Designing an antibody Fv against a Domibacillus protein

The target is a carboxymuconolactone decarboxylase family protein from Domibacillus.

Target sequence: MAPDFRRWIIEAYGEIYGRPHLDKKEQALIVILSLVTQGAHTQLATHIKRGMNAGLTKEQVAECIIQCLPYNSFPRVQQALTILKEIIEE

Starting Fv, with VH and VL each numbered sequentially: VH: QVQLVQSGSEVKKPGASVTVSCKASGYSNDLYFIHWVRQAPGQGLEWIGWIFPDSGLTNYGQKFEDRVSMTRETSISTAYMELRSLRSDDTAVYYCLTIEETEDDTRDYWGQGTLVTVSS VL: DIQMTQSPSTLSASVGDRVTITCRASQTVLGYVAWYQQKPGKAPNILIYKASNLANGVPARFSGGGSGTEFTLTISGLQPDDFATYYCQQVLTDPFTFGQGTKVEIK

Computed backbone of the complex, before any changes:
Amino acid sequence: MAPDFRRWIIEAYGEIYGRPHLDKKEQALIVILSLVTQGAHTQLATHIKRGMNAGLTKEQVAECIIQCLPYNSFPRVQQALTILKEIIEE
Amino acid sequence: QVQLVQSGSEVKKPGASVTVSCKASGYSNDLYFIHWVRQAPGQGLEWIGWIFPDSGLTNYGQKFEDRVSMTRETSISTAYMELRSLRSDDTAVYYCLTIEETEDDTRDYWGQGTLVTVSS
Amino acid sequence: DIQMTQSPSTLSASVGDRVTITCRASQTVLGYVAWYQQKPGKAPNILIYKASNLANGVPARFSGGGSGTEFTLTISGLQPDDFATYYCQQVLTDPFTFGQGTKVEIK
Repeated sequence: MAPDFRRWIIEAYGEIYGRPHLDKKEQALIVILSLVTQGAHTQLATHIKRGMNAGLTKEQVAECIIQCLPYNSFPRVQQALTILKEIIEE
Repeated sequence: QVQLVQSGSEVKKPGASVTVSCKASGYSNDLYFIHWVRQAPGQGLEWIGWIFPDSGLTNYGQKFEDRVSMTRETSISTAYMELRSLRSDDTAVYYCLTIEETEDDTRDYWGQGTLVTVSS
Repeated sequence: DIQMTQSPSTLSASVGDRVTITCRASQTVLGYVAWYQQKPGKAPNILIYKASNLANGVPARFSGGGSGTEFTLTISGLQPDDFATYYCQQVLTDPFTFGQGTKVEIK
């Protein structure tokens, strides 16, 4: 991705992340849930790490992934848990 | 490597309860599902339920919901399945298993099976 | 619950034959079907996941196909080691129901 395009994306989404009513941990959980649902595995790993750096515990991330079960295939949830496991073991 | 080791065979009378244990080794955390499956002599496979050892969350097949309990002891990496109010048609080999899902592969790990015989 | 119906129940074949086992789901399972092989006295082991993907270490003569509600397991060039019972399972959502099984016997 070109540097100017990458910078533009960062700037555009910065305003969204600054919106009130949800804290940084709540916003991180929304991103994780969205990426589990999409099956976006590389992006999921990145945002789990960012969420944990923002204060999410591994238990909170695991719970977020489990709460995806009612609306997601079981293998997608299992794969998301595998990604969390790999991050914890780094 | 992942390995599941189950408790030994049991003989029970109708109306009794049985508990089968499943010790998991080779995992560094509790972020996996343990499923229980049974197979009556000469019959096919029947899924009973799962437990998620990290939280203890369970889900049971409707056929078993009133008679089965799944628990775990995380300090010894062991899952338990209790089946109550046993009947002769509960005679089966009971397996625990786990499945690892990655983007590029799926692997299953099965316990060796536990024969539960229910007879008068 | 999603019902998985296998056919045939028993299949007689010779070494070298091409055999096909069919599994039909009572509703779509989005390709989340696994196939297992079980030999007498042993636990099953996975052959195919997600309808068509060969599990690691499984011989290339095994293949899976199908989508939606109809799935197949094919063995191209049956070997003596392949005389066993085969099960399909839907793995989309619990309860994770199995087919009734197909016993492949020597003719």

All structures and binding outcomes here are computational predictions, and none has been measured.

1. What happens when the starting design, our first reference, receives VH Leu31Met, Phe33Ile and Glu103Ile together with VL Leu92Glu? Predicted affinity decreases, and the reference stays. In the reference, VH Leu31 rests against target Leu84 and Lys85, VH Phe33 against target Ile66, Phe74, Gln78 and Leu81, and VH Glu103 against target His41. VL Leu92 touches target Ser73 and shares a backbone hydrogen bond with target Phe74. The candidate cannot be placed reliably, so its contacts are unknown. Removing a ring from a largely hydrophobic patch is a plausible cost, but any of the substitutions could contribute.

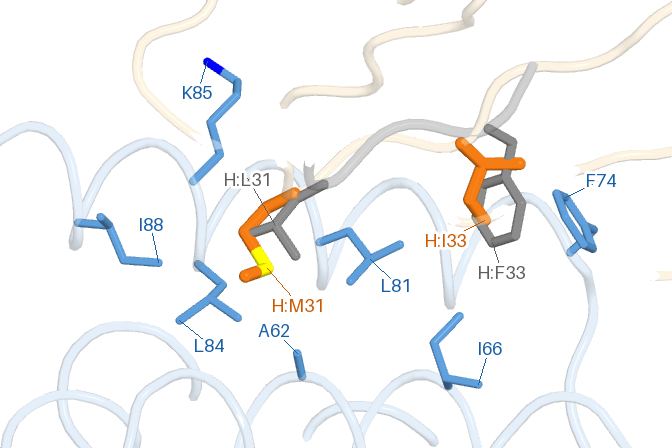
VH Phe33Ile and Leu31Met near target Ile66, Phe74, Leu81, Leu84 and Lys85, with old side chains gray, new ones orange and target residues blue. The close-ups each come from a single predicted structure, whose polar contacts are dashed; the description keeps to bonds found in a majority of the models.

2. How does the Fv fare with VH Ser28Thr, Asp54Leu and Ser55Asn plus VL Leu92Tyr? It is predicted to bind more tightly and becomes the reference. In CDR-H2, Asp54 only grazes target Ala62, whereas Leu54 lies against target Glu59. VH Asn55 hydrogen-bonds to target Glu63, where serine has no stable partner. Removing a negative charge and offering an amide beside these glutamates may explain the gain, though neither change is tested alone. VH Thr28 keeps the hydrogen bond to target Glu89, and VL Tyr92 still touches target Ser73 but lacks the backbone bond to Phe74 in this model. Also lost are the packing of VH Glu101 against target Gln78 and the backbone bond from VH Thr102 to target Gln79.

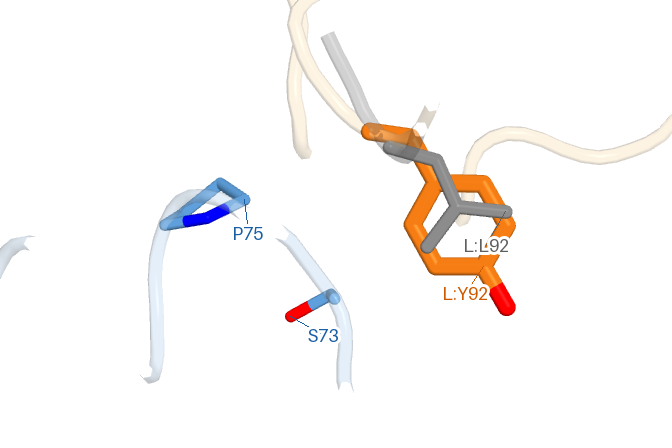
VL Leu92Tyr beside target Ser73 and Pro75.

3. What does shortening an acidic side chain, with VH Glu100Asp, do to binding? Predicted affinity is essentially unchanged, and the reference keeps glutamate. Either residue forms a salt bridge from CDR-H3 to target Lys85, which suggests that the long, flexible lysine can accommodate a partner one methylene shorter.

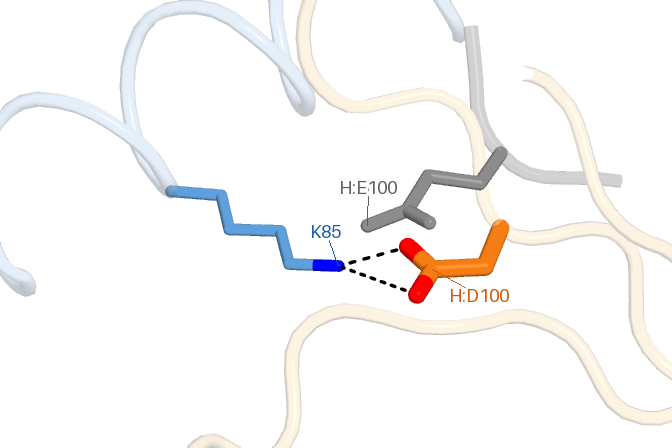
VH Glu100Asp beside target Lys85.

4. What follows from combining VH Thr102Ser and Thr106Tyr with VL Ala55Glu and Asp94Ser? The set is expected to enhance affinity, and all four are carried forward. In CDR-H3, Thr102 brushes target Thr82 and Glu86, while Ser102 brushes target Gln79 and Thr82. The other positions, in CDR-H3, CDR-L2 and CDR-L3, have no persistent contact with the target before or after. The contacts do not explain this gain.

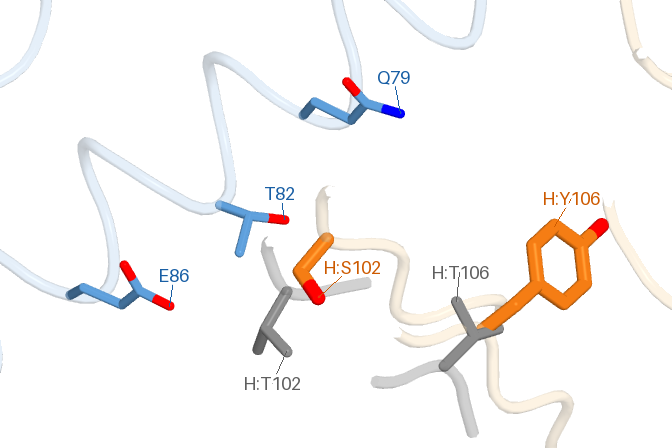
VH Thr102Ser and Thr106Tyr with target Gln79, Thr82 and Glu86.

5. What if VH Phe33Tyr adds a hydroxyl in CDR-H1 while VH Phe52Lys adds a charge in CDR-H2? Predicted affinity is much lower, and both are discarded. The two phenylalanines share target Ile66 and Leu81, and VH Phe33 also reaches target Phe74. No dependable bound structure emerges for the candidate. Burying polar groups without partners is costly, so this nonpolar patch probably suits the new residues poorly, although their effects cannot be separated.

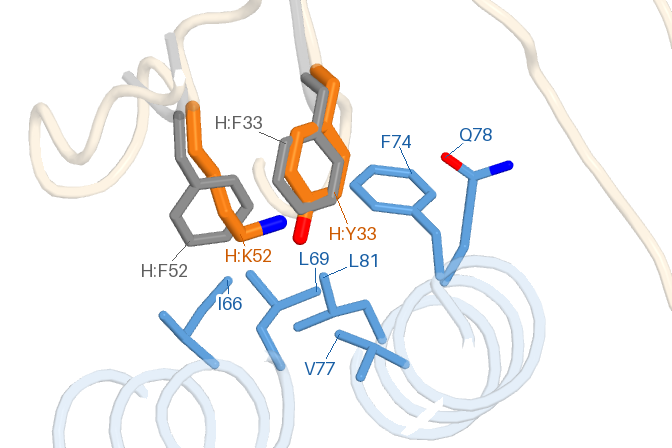
VH Phe33Tyr and Phe52Lys, overlaid on the reference pose, with target Ile66, Leu69, Phe74 and Leu81.

6. How does methionine compare with an aromatic ring in CDR-L1, as in VL Tyr32Met? The candidate is predicted to bind more weakly, so tyrosine stays. Both side chains sit against target Pro75, which means a lost contact is not the explanation. Aromatic faces often stack well on proline rings, and a flexible methionine may make a poorer version of the same contact.

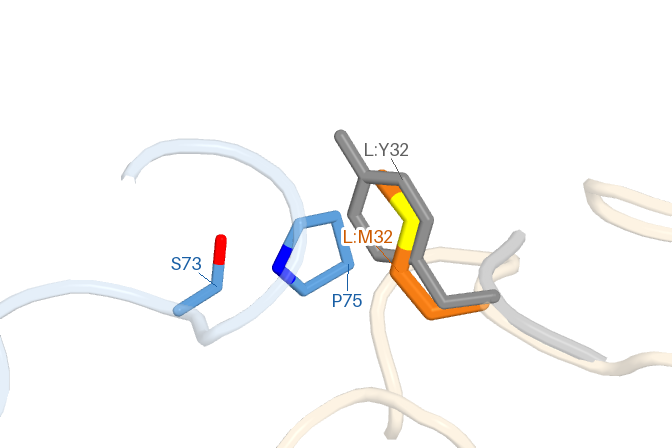
VL Tyr32Met beside target Ser73 and Pro75.

7. What comes of redistributing charge through VH Glu100Thr and Glu103Arg with VL Tyr32Glu and Phe96Asp? The combination is expected to reduce affinity sharply and is set aside. In the reference, VH Glu100 now only skims target Lys85, while VH Glu103 touches and hydrogen-bonds to target His41. VL Tyr32 and Phe96 cover target Pro75 and Phe74, respectively. The candidate's placement is too uncertain to yield contacts. Carboxylates would be poor partners for those nonpolar rings, though the VH changes may also matter.

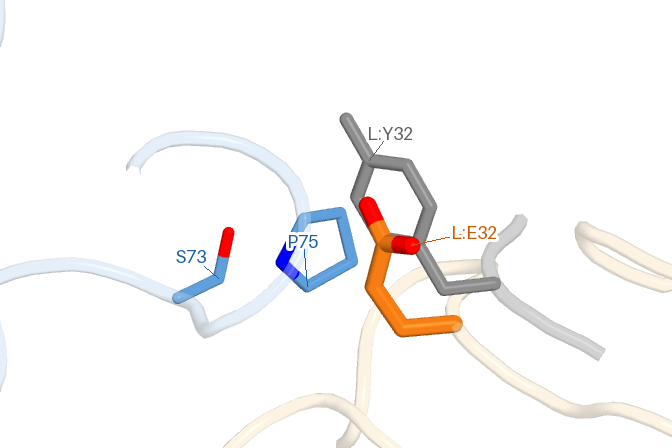
VL Tyr32Glu with target Ser73 and Pro75.

8. Where does reshuffling the aromatics with VH Phe33Lys, Trp50Ile, Phe52Trp and Asn55Tyr lead? Predicted affinity decreases steeply, leaving the reference in place. There, VH Trp50 lies against target Leu69 and Phe74, VH Phe33 and Phe52 cover target Ile66 and Leu81, and VH Asn55 bonds to target Glu63. The candidate has no trustworthy bound arrangement. A likely reading is that a new charge and several changes of size spoil the fit to the hydrophobic patch.

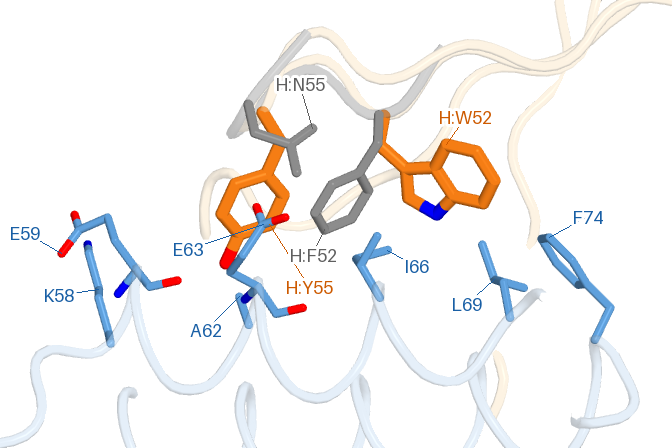
VH Asn55Tyr and Phe52Trp, overlaid on the reference pose, with target Glu59, Ala62, Glu63 and Ile66.

9. With target Glu63 nearby, what should we expect from VH Asn55Lys? It is predicted to weaken binding, and asparagine is retained. The hydrogen bond to Glu63 disappears, and lysine finds no lasting contact in its place. Opposite charges need suitable geometry to form a salt bridge, and the shorter amide seems better positioned here.

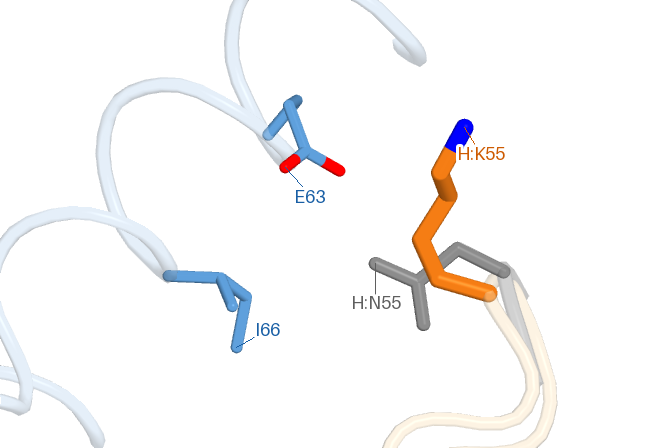
VH Asn55Lys with target Glu63 and Ile66.

10. How do VH Leu31Ser, Phe33Leu, Asn55Asp and Ser102Gly act together? The candidate is predicted to bind far more weakly and is dropped. In the reference, VH Leu31 nestles against target Leu84, Lys85 and Ile88, and VH Phe33 against target Ile66, Phe74 and Leu81. VH Asn55 bonds to target Glu63, while VH Ser102 makes only glancing contacts. Without a reliable model of the new complex, we can only infer that smaller residues leave hydrophobic surface uncovered and that aspartate may repel Glu63.

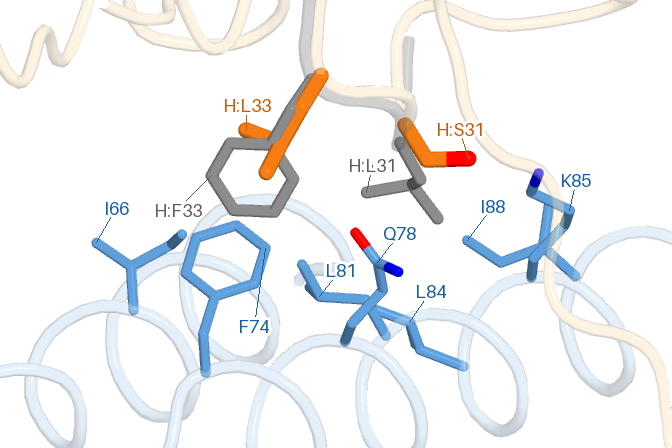
VH Leu31Ser and Phe33Leu, overlaid on the reference pose, with target Ile66, Phe74, Leu81, Leu84, Lys85 and Ile88.

11. What is the effect of pairing VH Thr28Gly with VL Phe96Ile? Predicted affinity is lower, so neither is kept. Glycine, with no hydroxyl, loses the CDR-H1 threonine's hydrogen bond to target Glu89. In CDR-L3, Ile96 still meets target Phe74, though it cannot offer contact between aromatic rings. New packing appears between VH Phe33 and target Leu69 and between VL Ser94 and target Phe74, apparently without compensating. Either substitution could carry the cost.

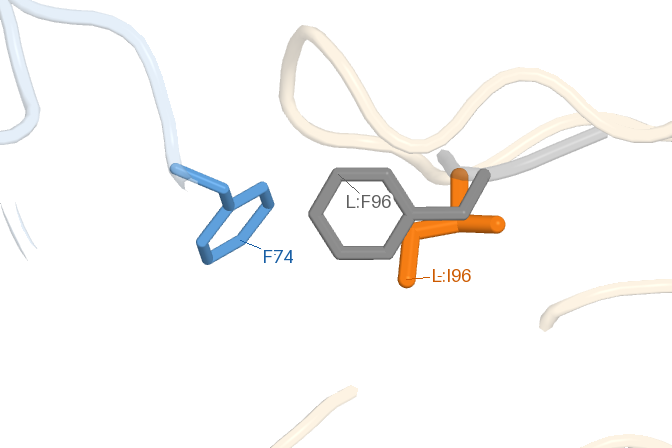
VL Phe96Ile beside target Phe74.

12. What about VH Pro53Leu in CDR-H2 together with VL Gly31Glu in CDR-L1? Predicted affinity increases, and this candidate becomes the reference. Neither position holds a consistent contact with the target before or after, so the contacts leave the result unexplained. Replacing proline or glycine changes backbone freedom, which makes an effect on loop shape one possibility.

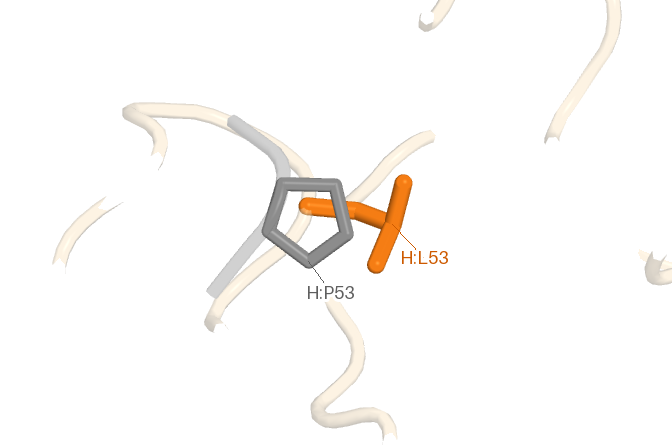
VH Pro53Leu, with no target residue close enough to be drawn.

13. How does the design respond to VL Pro95Arg in CDR-L3? The substitution is predicted to strengthen binding and is adopted. Neither proline nor arginine engages the target steadily. Elsewhere, VH Asn29 stops touching target Lys85, and VH His35 stops touching target Phe74. The gain belongs to this one substitution, but the contacts do not reveal its cause.

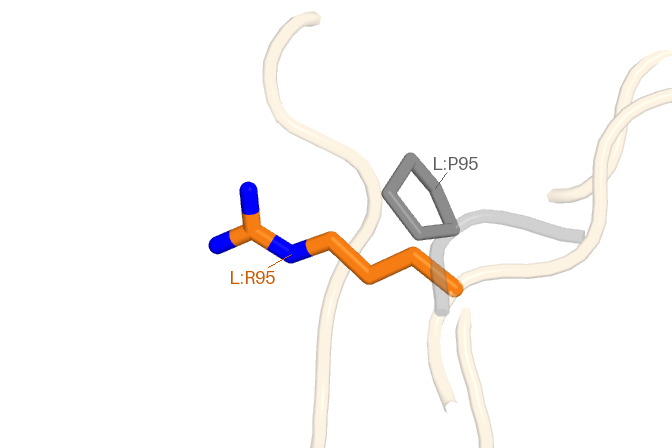
VL Pro95Arg, with no target residue near enough to appear.

14. What happens if VL Tyr92Leu restores the starting residue? Predicted affinity stays about level, and tyrosine remains. Both residues now touch target Ser73 and form a backbone-to-backbone hydrogen bond with target Phe74, which needs no particular side chain. With leucine, VH Asn29 and His35 regain their lost contacts and VH Phe33 reaches target Leu69, while VH Trp50 parts from target Phe74. The tie suggests that the gain in candidate 2 comes from its VH substitutions, although the surrounding sequence now differs.

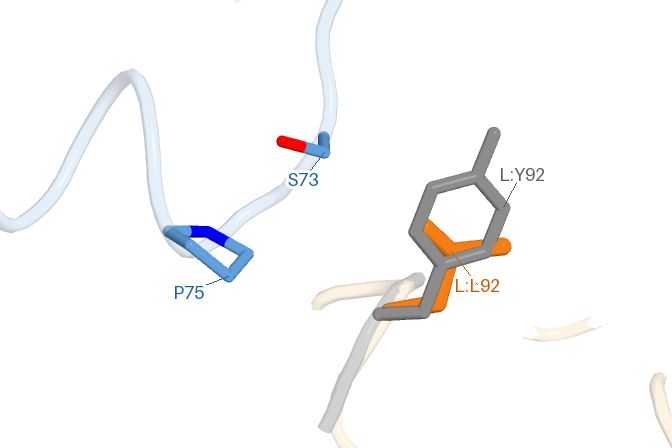
VL Tyr92Leu beside target Ser73 and Pro75.

15. What results from VH Phe33Leu and Phe52Ile alongside VH Glu101Arg and Ser102Asp? They are expected to reduce affinity greatly, and the reference stands. Aliphatic side chains replace the rings over target Ile66 and Leu81. In the reference CDR-H3, Glu101 lies along target Pro75, Gln78 and Gln79, hydrogen-bonds to Gln79 and makes a backbone bond to Thr82, while VH Ser102 only grazes the target. The candidate's binding mode is unresolved. Hydrophobicity alone may not replace the rings' shape, but the charge changes could equally be responsible.

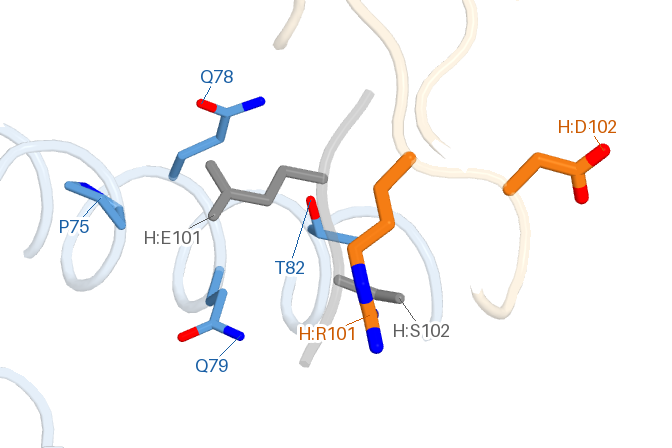
VH Glu101Arg and Ser102Asp with target Pro75, Gln78, Gln79 and Thr82.

The best design overall is candidate 13, which has a confidently modelled interface and is predicted to bind far more tightly than the start. It carries VH Ser28Thr, Pro53Leu, Asp54Leu, Ser55Asn, Thr102Ser and Thr106Tyr, with VL Gly31Glu, Ala55Glu, Leu92Tyr, Asp94Ser and Pro95Arg.

Its sequence: VH: QVQLVQSGSEVKKPGASVTVSCKASGYTNDLYFIHWVRQAPGQGLEWIGWIFLLNGLTNYGQKFEDRVSMTRETSISTAYMELRSLRSDDTAVYYCLTIEESEDDYRDYWGQGTLVTVSS VL: DIQMTQSPSTLSASVGDRVTITCRASQTVLEYVAWYQQKPGKAPNILIYKASNLENGVPARFSGGGSGTEFTLTISGLQPDDFATYYCQQVYTSRFTFGQGTKVEIK

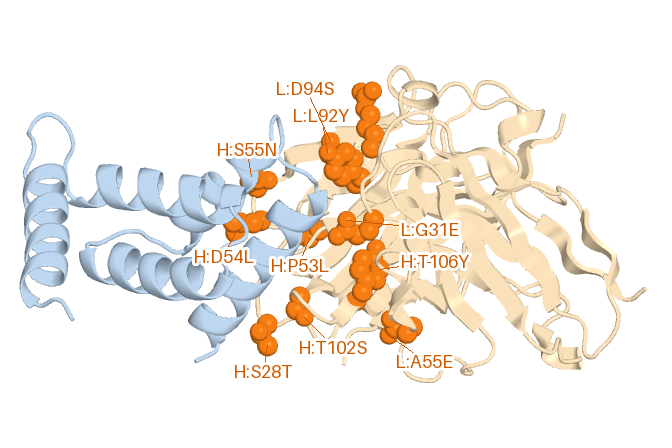
The whole final complex, with the target pale blue, the binder pale orange and side chains that differ from the start as orange spheres.

What, then, does this target want from a binder? The predictions favor aromatic side chains at VH 33, 50 and 52 and VL 96, covering target Ile66, Leu69, Phe74 and Leu81, with VH Leu31 against target Leu84. That evidence comes from combined substitutions, whereas the preference for tyrosine over methionine at VL 32, against target Pro75, is tested alone.

Around this core, they favor small neutral hydrogen bonders facing target glutamates: VH Thr28 and Asn29 at Glu89, and VH Asn55 at Glu63. The favored design also sets an uncharged VH Leu54 against target Glu59 and keeps VH Glu101 and Glu103 at target Gln79 and His41. VH 100 accepts either acid, VL 92 accepts leucine or tyrosine, and loop positions without direct contacts can raise predicted affinity. The predictions disfavor lysine at VH 55 and combinations that shrink the core aromatics or replace them with charged residues.